User: The target is a universal stress protein from Solirubrobacter.

Target sequence: MNAIVIGTDGSPGAEAAIQKVLELVRGTGATVHLVCAYPGRSALERIGMTGKSDPVDLRGVAHDVVSRDEHRFDDAGLKVEKHVRAGDPAHTILDVADEQHADLIVVGAGGTPGHRRLMLGGVAGKLAHNAQTSLLIVHPS

Starting antibody Fv, numbered sequentially along each chain: VH: DVQLQESGPSLVKPSQTLSLTCSVTGDSDDDSPWSWIRKFPGNRLEYMGYVYGSGKAYYNPSLKSRISITRDTSKNQYYLDLNSVTTEDTATYYCANWRLDYWGQGTLVTVSA VL: DIVLTQSPATLSVTPGNSVSLSCRASQSVGENLHWYQQKSHESPRLLIKYADLRHSGIPSRFRGRGRGTRFRLSINSVETEDFGMYFCQQSHSKNMTFGGGTKLEIK

This is the structural model for those sequences.
Amino acid sequence: MNAIVIGTDGSPGAEAAIQKVLELVRGTGATVHLVCAYPGRSALERIGMTGKSDPVDLRGVAHDVVSRDEHRFDDAGLKVEKHVRAGDPAHTILDVADEQHADLIVVGAGGTPGHRRLMLGGVAGKLAHNAQTSLLIVHPS
Amino acid sequence: DVQLQESGPSLVKPSQTLSLTCSVTGDSDDDSPWSWIRKFPGNRLEYMGYVYGSGKAYYNPSLKSRISITRDTSKNQYYLDLNSVTTEDTATYYCANWRLDYWGQGTLVTVSA
Amino acid sequence: DIVLTQSPATLSVTPGNSVSLSCRASQSVGENLHWYQQKSHESPRLLIKYADLRHSGIPSRFRGRGRGTRFRLSINSVETEDFGMYFCQQSHSKNMTFGGGTKLEIK
Repeated sequence: MNAIVIGTDGSPGAEAAIQKVLELVRGTGATVHLVCAYPGRSALERIGMTGKSDPVDLRGVAHDVVSRDEHRFDDAGLKVEKHVRAGDPAHTILDVADEQHADLIVVGAGGTPGHRRLMLGGVAGKLAHNAQTSLLIVHPS
Repeated sequence: DVQLQESGPSLVKPSQTLSLTCSVTGDSDDDSPWSWIRKFPGNRLEYMGYVYGSGKAYYNPSLKSRISITRDTSKNQYYLDLNSVTTEDTATYYCANWRLDYWGQGTLVTVSA
Repeated sequence: DIVLTQSPATLSVTPGNSVSLSCRASQSVGENLHWYQQKSHESPRLLIKYADLRHSGIPSRFRGRGRGTRFRLSINSVETEDFGMYFCQQSHSKNMTFGGGTKLEIK
């Protein structure tokens, strides 16, 4: 196991994904690529959120997410790289995985109460349809 | 709404341990690390390290043999111990949150015989 | 260690004029470069985070730009309250480092 990509958004699912990666690869010398995508201005315009969130502010939030997650790997015997990009989360995760020749992509399950869970239309579903890399979907406990 | 205040001695003799306390009040992110930074005469800033609420710490490699950063969660206080000080450790010492957007007012520590 | 080199060391300006301060990194820091202001007897004040994001409460006359190894802080129409020290800081590595500073002073 040489390179692992983790999609993160600061959620409990992302925390579960990180913990699973630590269990699997602590001390191996693998490189962990933390990936957080944020919506660009066009994406915010399409969902009617212009004026409620500045895309520049959300980039800062994404940076804070990966920087905070990086600290969870302190003393784990792993290398950590941070990736913050505007775009669709699944597309961004796939791009980083391709660029870094990842052996595994890890994401949390994205369900919320009152919504359909495990729908293949979300990030995990898009990854399952499009990834050429092994995919691990982690459920929060 | 977060406030930080450094406290401790203003004068320390060479070879002794410099010990400082950072007291934090207001809303804080209990899981985030807290940092120590110092500013030398001549305006050079040095990041010293951080500690999580769990007690896990990271130290600047140049200080690693002499530094300890700890926390008392019941008092919401963070501590800096710097061993075996010399006059080169004379500086203003700051505590700050992990994003470095909240800083204490700083405390000047002079190391002199 | 990632070395941050700031230039000029001192910049004299008449209030109302605009200035640009430079920070160069010894290796790429991506966008993980931040700017602070420090006035005499005060703590550092975060101005710009992640290269170009103004921190809350920072006037729009402060603008950051850059990526990788070269960064600039611009101050449009300098006001008398802007005089003091300016530092860049990188958070790309856990061993965070600061630049040597630029002193902005009245001409």

Reply: All structures and binding effects here come from computational prediction, not laboratory measurement.

User: VL Tyr50 hydrogen-bonds to target Arg59 and Asp64 and rests on His63. VL Asp52 pairs with Arg59, VL Leu53 covers Val56 and Arg59, and the VL Ser91 backbone bonds to Lys82. Would VL p.Tyr50Phe + p.Asp52Glu + p.Leu53Tyr + p.Ser91Gly help or hurt?

Reply: Hurt, badly, the prediction says. No reliable complex emerges. Phenylalanine lacks tyrosine's hydrogen-bonding hydroxyl, which may matter, but any of these mutations could contribute.

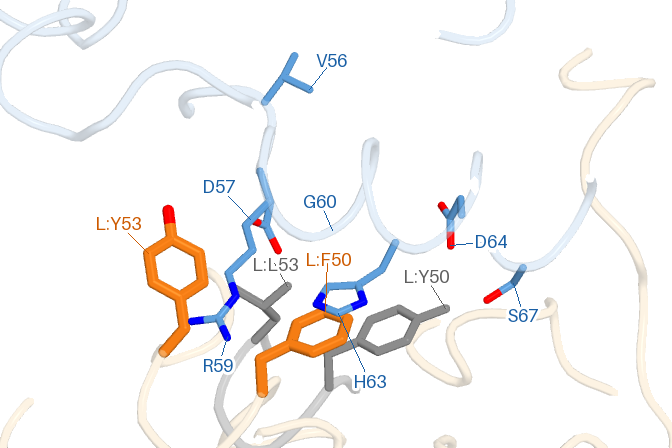
VL p.Tyr50Phe + p.Leu53Tyr near Arg59, His63 and Asp64, with old side chains gray, new ones orange and target residues blue. Only one of the repeated predictions is pictured each time, with dashes for its possible hydrogen bonds; the description keeps to bonds found in a majority of the models.

User: VH Gly53 and Tyr58 make no lasting target contact. Say we introduce VH p.Gly53Ala + p.Tyr58Arg. Gain, loss or no real change?

Reply: No real predicted change, so the starting design remains the current lead. VH Arg58 forms a salt bridge with target Asp74, and VH Tyr52 gains contact with Asp74 and Asp75. Lost bonds from VH Tyr50 and Tyr52 to His71 may offset that.

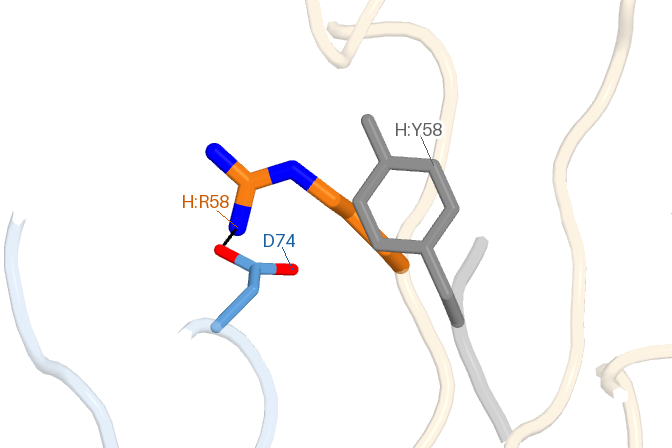
VH p.Tyr58Arg beside target Asp74.

User: VH Trp98 lies against target Asp64, Ser67 and Arg68, while VL Asn32 grazes His63 and Lys82. Is VH p.Trp98Ile + VL p.Asn32His likely to hurt?

Reply: Yes, predicted binding weakens. VH Ile98 sits against target His71 instead, and VH Tyr50 and Tyr52 lose their bonds to that histidine. VL His32 adds little contact. The rearrangement may be costly, though a similar shift was tolerated in the previous variant.

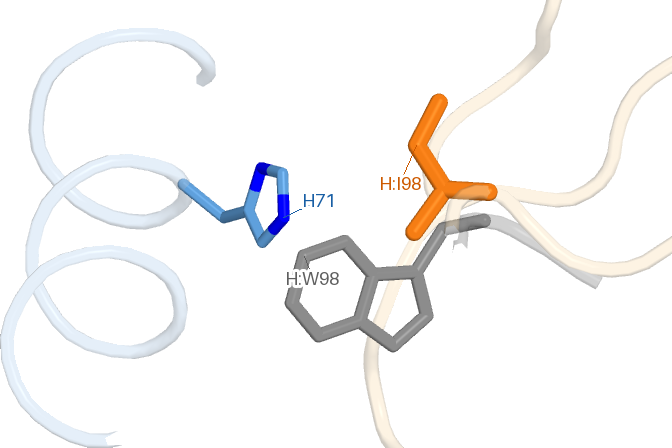
VH p.Trp98Ile near target His71, with the old binder laid onto the new pose.

User: VH Tyr52 rests on target His71 and bonds to its backbone. VL Asn32 skims His63 and Lys82, VL Tyr50 holds Arg59, His63 and Asp64, and VL Ser91 bonds to Lys82. Would VH p.Tyr52Ile + VL p.Asn32Asp + p.Tyr50Ile + p.Ser91Lys help or hurt?

Reply: Hurt, severely, in the model, which finds no dependable pose. Removing two interface tyrosines, each offering a ring and a hydroxyl, is a plausible cause.

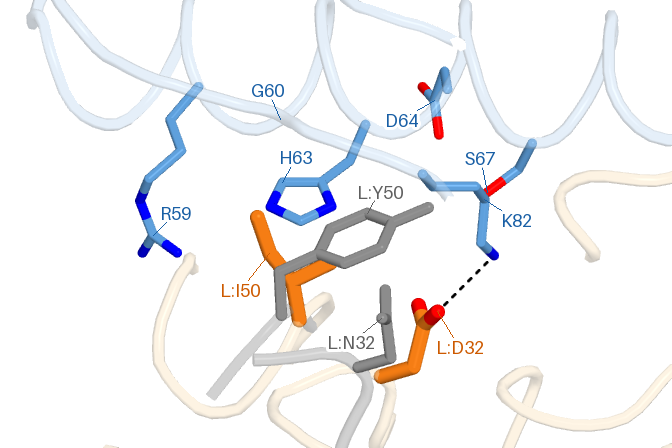
VL p.Tyr50Ile + p.Asn32Asp near target His63, Asp64 and Lys82.

User: VH Asp29 forms a salt bridge with target Arg68, and VL Leu53 covers Val56 and Arg59. With VH p.Asp29Trp + VL p.Leu53Gln, gain, loss or no change?

Reply: A predicted loss. VL Gln53 keeps Val56 and bonds to target Asp57 and the Gly60 backbone, but leaves Arg59. VH Trp29 finds no stable partner, and VH Arg99 ends up near target Arg68. The lost salt bridge and that repulsion probably outweigh the new bonds.

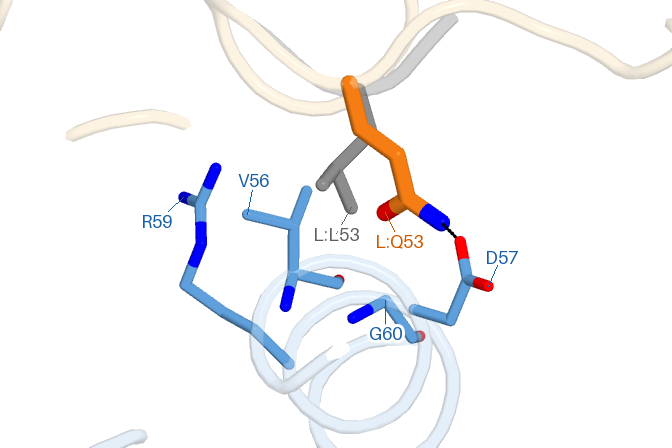
VL p.Leu53Gln among target Val56, Asp57, Arg59 and Gly60.

User: VL Tyr50 and Asp52 both engage target Arg59, with the tyrosine also reaching His63 and Asp64. Is VL p.Tyr50Pro + p.Asp52Glu likely to hurt?

Reply: Yes, a large drop is predicted, with no trustworthy pose. Proline removes the aromatic ring and constrains the loop backbone. Glutamate keeps the charge, though its extra length could also contribute.

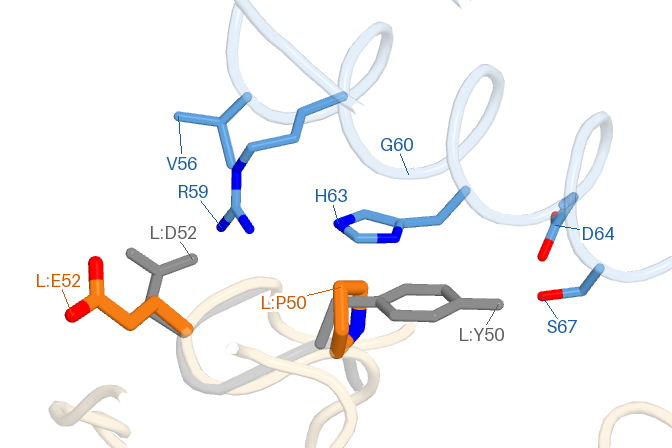
VL p.Tyr50Pro + p.Asp52Glu near target Arg59, His63 and Asp64, with the variant laid onto the earlier pose.

User: VH Ser32 brushes target Arg68. VL Glu31 salt-bridges Arg59 and hydrogen-bonds to His63. Would VH p.Ser32Gln + VL p.Glu31Val help or hurt?

Reply: It is predicted to hurt greatly, leaving the placement uncertain. Valine's side chain can make neither of glutamate's polar interactions, so it is the likelier culprit.

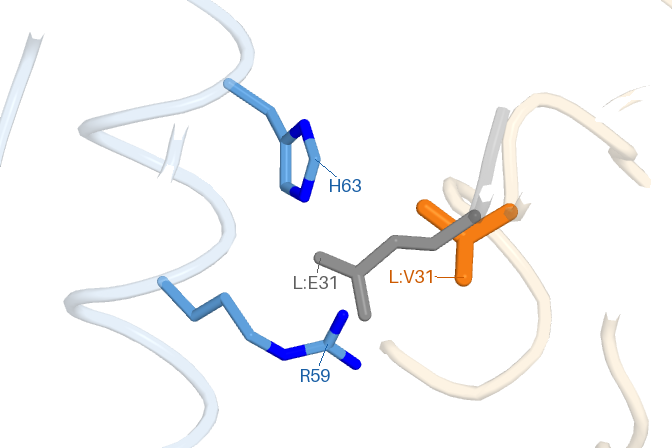
VL p.Glu31Val beside target Arg59 and His63.

User: VH Tyr58 has no steady partner, VL Asn32 grazes target His63 and Lys82, VL Leu53 covers Val56 and Arg59, and VL Lys94 pairs with Asp74. Say we make VH p.Tyr58Arg + VL p.Asn32Phe + p.Leu53Ile + p.Lys94Arg. Gain, loss or no change?

Reply: A predicted gain, and this becomes the current lead. VL Phe32 settles against target His63, Val66 and Lys82, and VL Arg94 lies along Glu70 and Asp74. VL Ile53 keeps leucine's partners, while VH Arg58 only skims Asp74. The phenyl ring plausibly fills a patch that asparagine left open, though the credit cannot be separated.

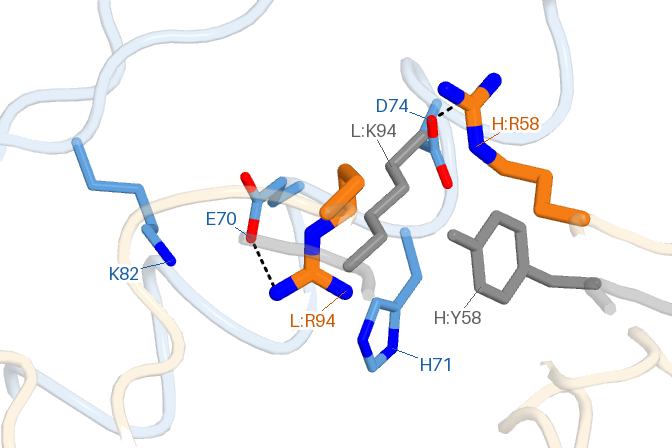
VL p.Lys94Arg + VH p.Tyr58Arg near target Glu70 and Asp74.

User: Neither VH Asp31 nor VL His55 keeps a target contact. Is VH p.Asp31Gly + VL p.His55Glu likely to hurt?

Reply: No, it should actually help, according to the model, and both mutations join the current lead. Neither new residue holds the target. VL Tyr50 regains a backbone bond to target Arg59 that the previous variant lost, but the contacts do not show why.

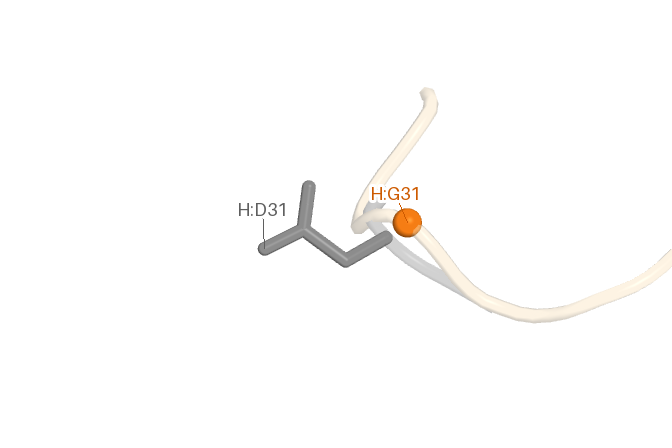
VH p.Asp31Gly, with no target residue close enough to draw.

User: VH Asp30 lightly touches target Arg68, and VL Tyr50 holds Arg59, His63 and Asp64. Would VH p.Asp30Thr + VL p.Tyr50Arg help or hurt?

Reply: Hurt, heavily, with no credible complex predicted. Arginine might pair with target Asp64, but it also brings positive charge near Arg59 and probably cannot reproduce the ring's fit against His63.

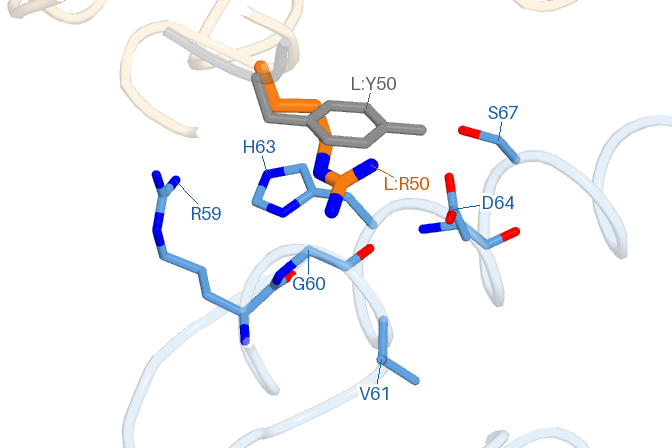
VL p.Tyr50Arg near target Arg59, His63 and Asp64, with the variant laid onto the earlier pose.

User: VH Arg99 salt-bridges target Asp64, which VL Tyr50 also binds, along with Arg59 and His63. With VH p.Arg99Met + VL p.Tyr50Ile, gain, loss or no change?

Reply: A large predicted loss, without a convincing pose. Both replacements are nonpolar, which likely deprives target Asp64 of its polar partners.

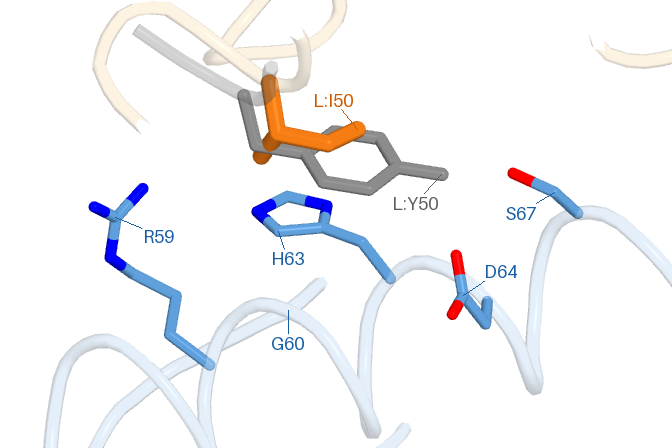
VL p.Tyr50Ile near target Arg59, His63 and Asp64.

User: VH Trp98 now rests on target Ser67, Arg68 and His71, and VH Arg99 pairs with Asp64. Is VH p.Trp98Ala + p.Arg99Lys likely to hurt?

Reply: No, predicted binding improves, making this the current lead. VH Ala98 only grazes target His71, and VH Lys99 only grazes Asp64, but VH Tyr52 gains a hydrogen bond to His71. A very small residue at VH 98 may let neighboring loops settle better, though the lysine could share the credit.

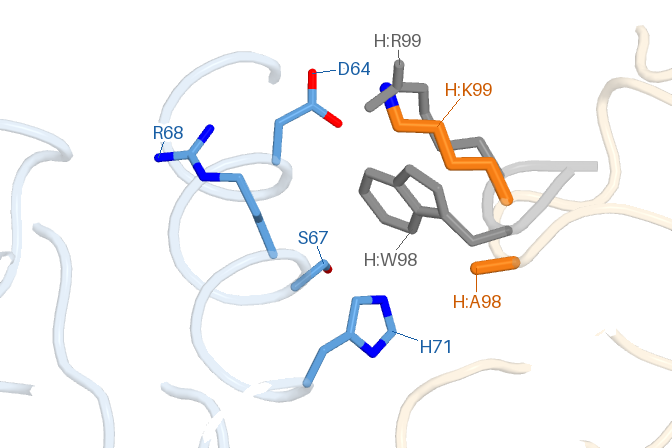
VH p.Trp98Ala + p.Arg99Lys near target Asp64, Ser67, Arg68 and His71.

User: VH Gly31 and Ser32 brush target His71. VH Tyr52 bonds to His71 and Asp74 and touches Asp75, while VL Phe32 covers His63, Val66 and Lys82. Would VH p.Gly31Asn + p.Ser32Glu + p.Tyr52Leu + VL p.Phe32Trp help or hurt?

Reply: Hurt, by a wide predicted margin. VH Asn31 and Glu32 have no steady partners, and VH Leu52 keeps only nonpolar contact with His71. VL Trp32 covers the same patch as before, so losing the tyrosine's bonds and reach seems the likeliest cause.

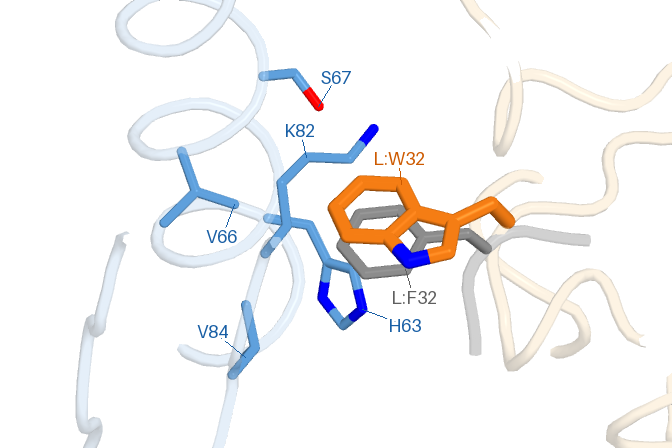
VL p.Phe32Trp near target His63, Val66 and Lys82.

User: VH Tyr52 spans target His71, Asp74 and Asp75. VL Glu31 binds Arg59 and His63, VL Phe32 covers His63, Val66 and Lys82, and VL His92 skims Glu81 and Lys82. Say we try VH p.Tyr52Phe + VL p.Glu31Asp + p.Phe32Trp + p.His92Lys. Gain, loss or no change?

Reply: Loss, the model says. VH Phe52 keeps the packing but loses both hydrogen bonds. VL Asp31 retains its polar links, VL Trp32 also reaches target Val84, and VL Lys92 brushes Lys82. The missing hydroxyl may be the main cost.

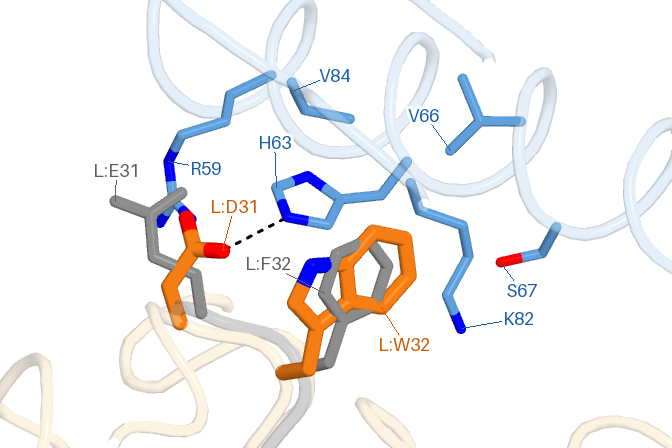
VL p.Phe32Trp + p.Glu31Asp near target Arg59, His63, Val66, Lys82 and Val84.

User: VH Pro33 sits against target His71, and VL Phe32 against His63, Val66 and Lys82. Is VH p.Pro33Tyr + VL p.Phe32His likely to hurt?

Reply: Yes, predicted binding falls sharply. VH Tyr33 still meets His71, but VL His32 loses Val66 and hardly reaches the others. VH Tyr52 loses its bond to His71, and VL Tyr50 trades Asp64 for Ser67. The smaller, more polar histidine probably fills the patch poorly, while replacing proline may disturb its loop.

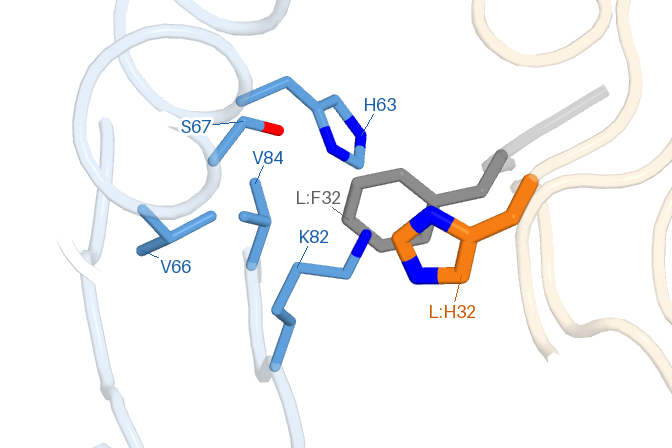
VL p.Phe32His near target His63, Val66 and Lys82.

User: VH Gly31 grazes target His71, VH Lys56 rests on Asp75, VL Ile53 covers Val56 and Arg59, and VL Ser91 bonds to Lys82. Would VH p.Gly31Phe + p.Lys56Ile + VL p.Ile53Leu + p.Ser91Arg help or hurt?

Reply: Hurt, substantially, in the prediction. VH Phe31 finds no partner, VH Ile56 skims Asp74 and Asp75, and VL Leu53 slips off Val56. VL Arg91 keeps the backbone bond. Looser packing and less positive charge near the target's aspartates may add up, though leucine fitted well in the starting design.

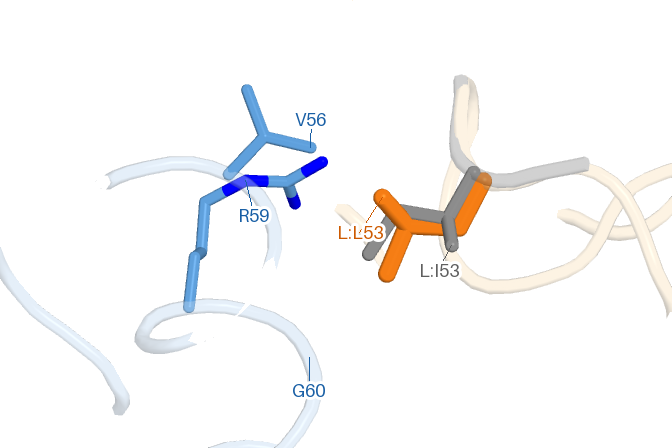
VL p.Ile53Leu near target Val56, Arg59 and Gly60.

User: VH Ala98 brushes target His71, and VL Phe32 covers His63, Val66 and Lys82. With VH p.Ala98Thr + VL p.Phe32Gln, gain, loss or no change?

Reply: A predicted loss. VH Thr98 still just brushes His71. VL Gln32 hydrogen-bonds to His63 and Lys82 but gives up the ring's packing, suggesting that this patch prefers nonpolar coverage.

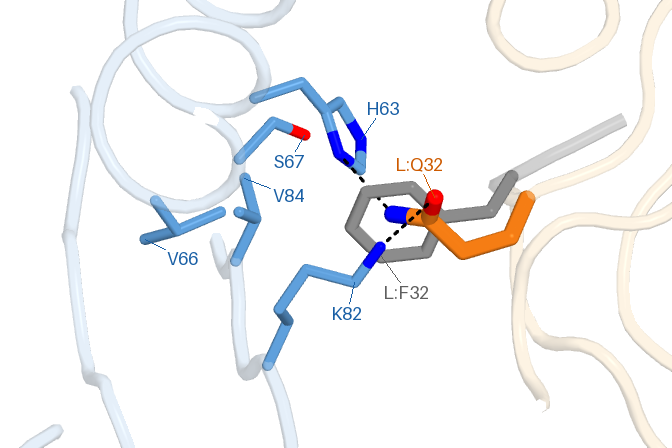
VL p.Phe32Gln near target His63, Val66 and Lys82.

User: Which design comes out best?

Reply: The current lead, carrying VH p.Asp31Gly + p.Tyr58Arg + p.Trp98Ala + p.Arg99Lys + VL p.Asn32Phe + p.Leu53Ile + p.His55Glu + p.Lys94Arg. It is predicted to bind far better than the starting design, with a confidently modelled interface.

Its sequence: VH: DVQLQESGPSLVKPSQTLSLTCSVTGDSDDGSPWSWIRKFPGNRLEYMGYVYGSGKARYNPSLKSRISITRDTSKNQYYLDLNSVTTEDTATYYCANAKLDYWGQGTLVTVSA VL: DIVLTQSPATLSVTPGNSVSLSCRASQSVGEFLHWYQQKSHESPRLLIKYADIRESGIPSRFRGRGRGTRFRLSINSVETEDFGMYFCQQSHSRNMTFGGGTKLEIK

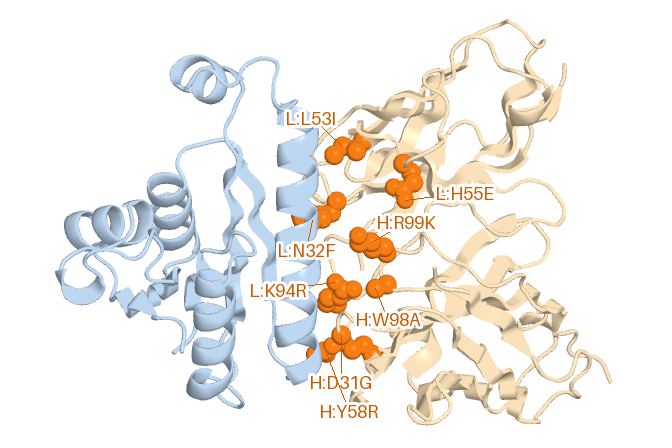
The final complex, with the target pale blue, the binder pale orange and side chains that differ from the start as orange spheres.

User: What does this target want from a binder?

Reply: Around target Arg59, His63 and Asp64, the predictions favor tyrosine at VL 50, flanked by acidic residues at VL 31 and 52. Nonpolar side chains suit the neighboring patches: isoleucine at VL 53 over Val56, and phenylalanine at VL 32 over Val66, His63 and Lys82. The VL Ser91 backbone also holds Lys82.

Around target Glu70, His71, Asp74 and Asp75, they favor hydroxyls and positive charge. VH Tyr50, Tyr52 and Ser54 supply hydrogen bonds, VH Arg58 and VL Arg94 form salt bridges, and VH Lys56 lies against Asp75. VH Pro33 rests on His71, with a small alanine nearby at VH 98.

They disfavor replacing VL Tyr50 or VH Tyr52, removing the charge at VL 31, and putting polar residues at VL 32. Since mutations always come in groups, these preferences are inferred, and the most consistent is to keep VL Tyr50.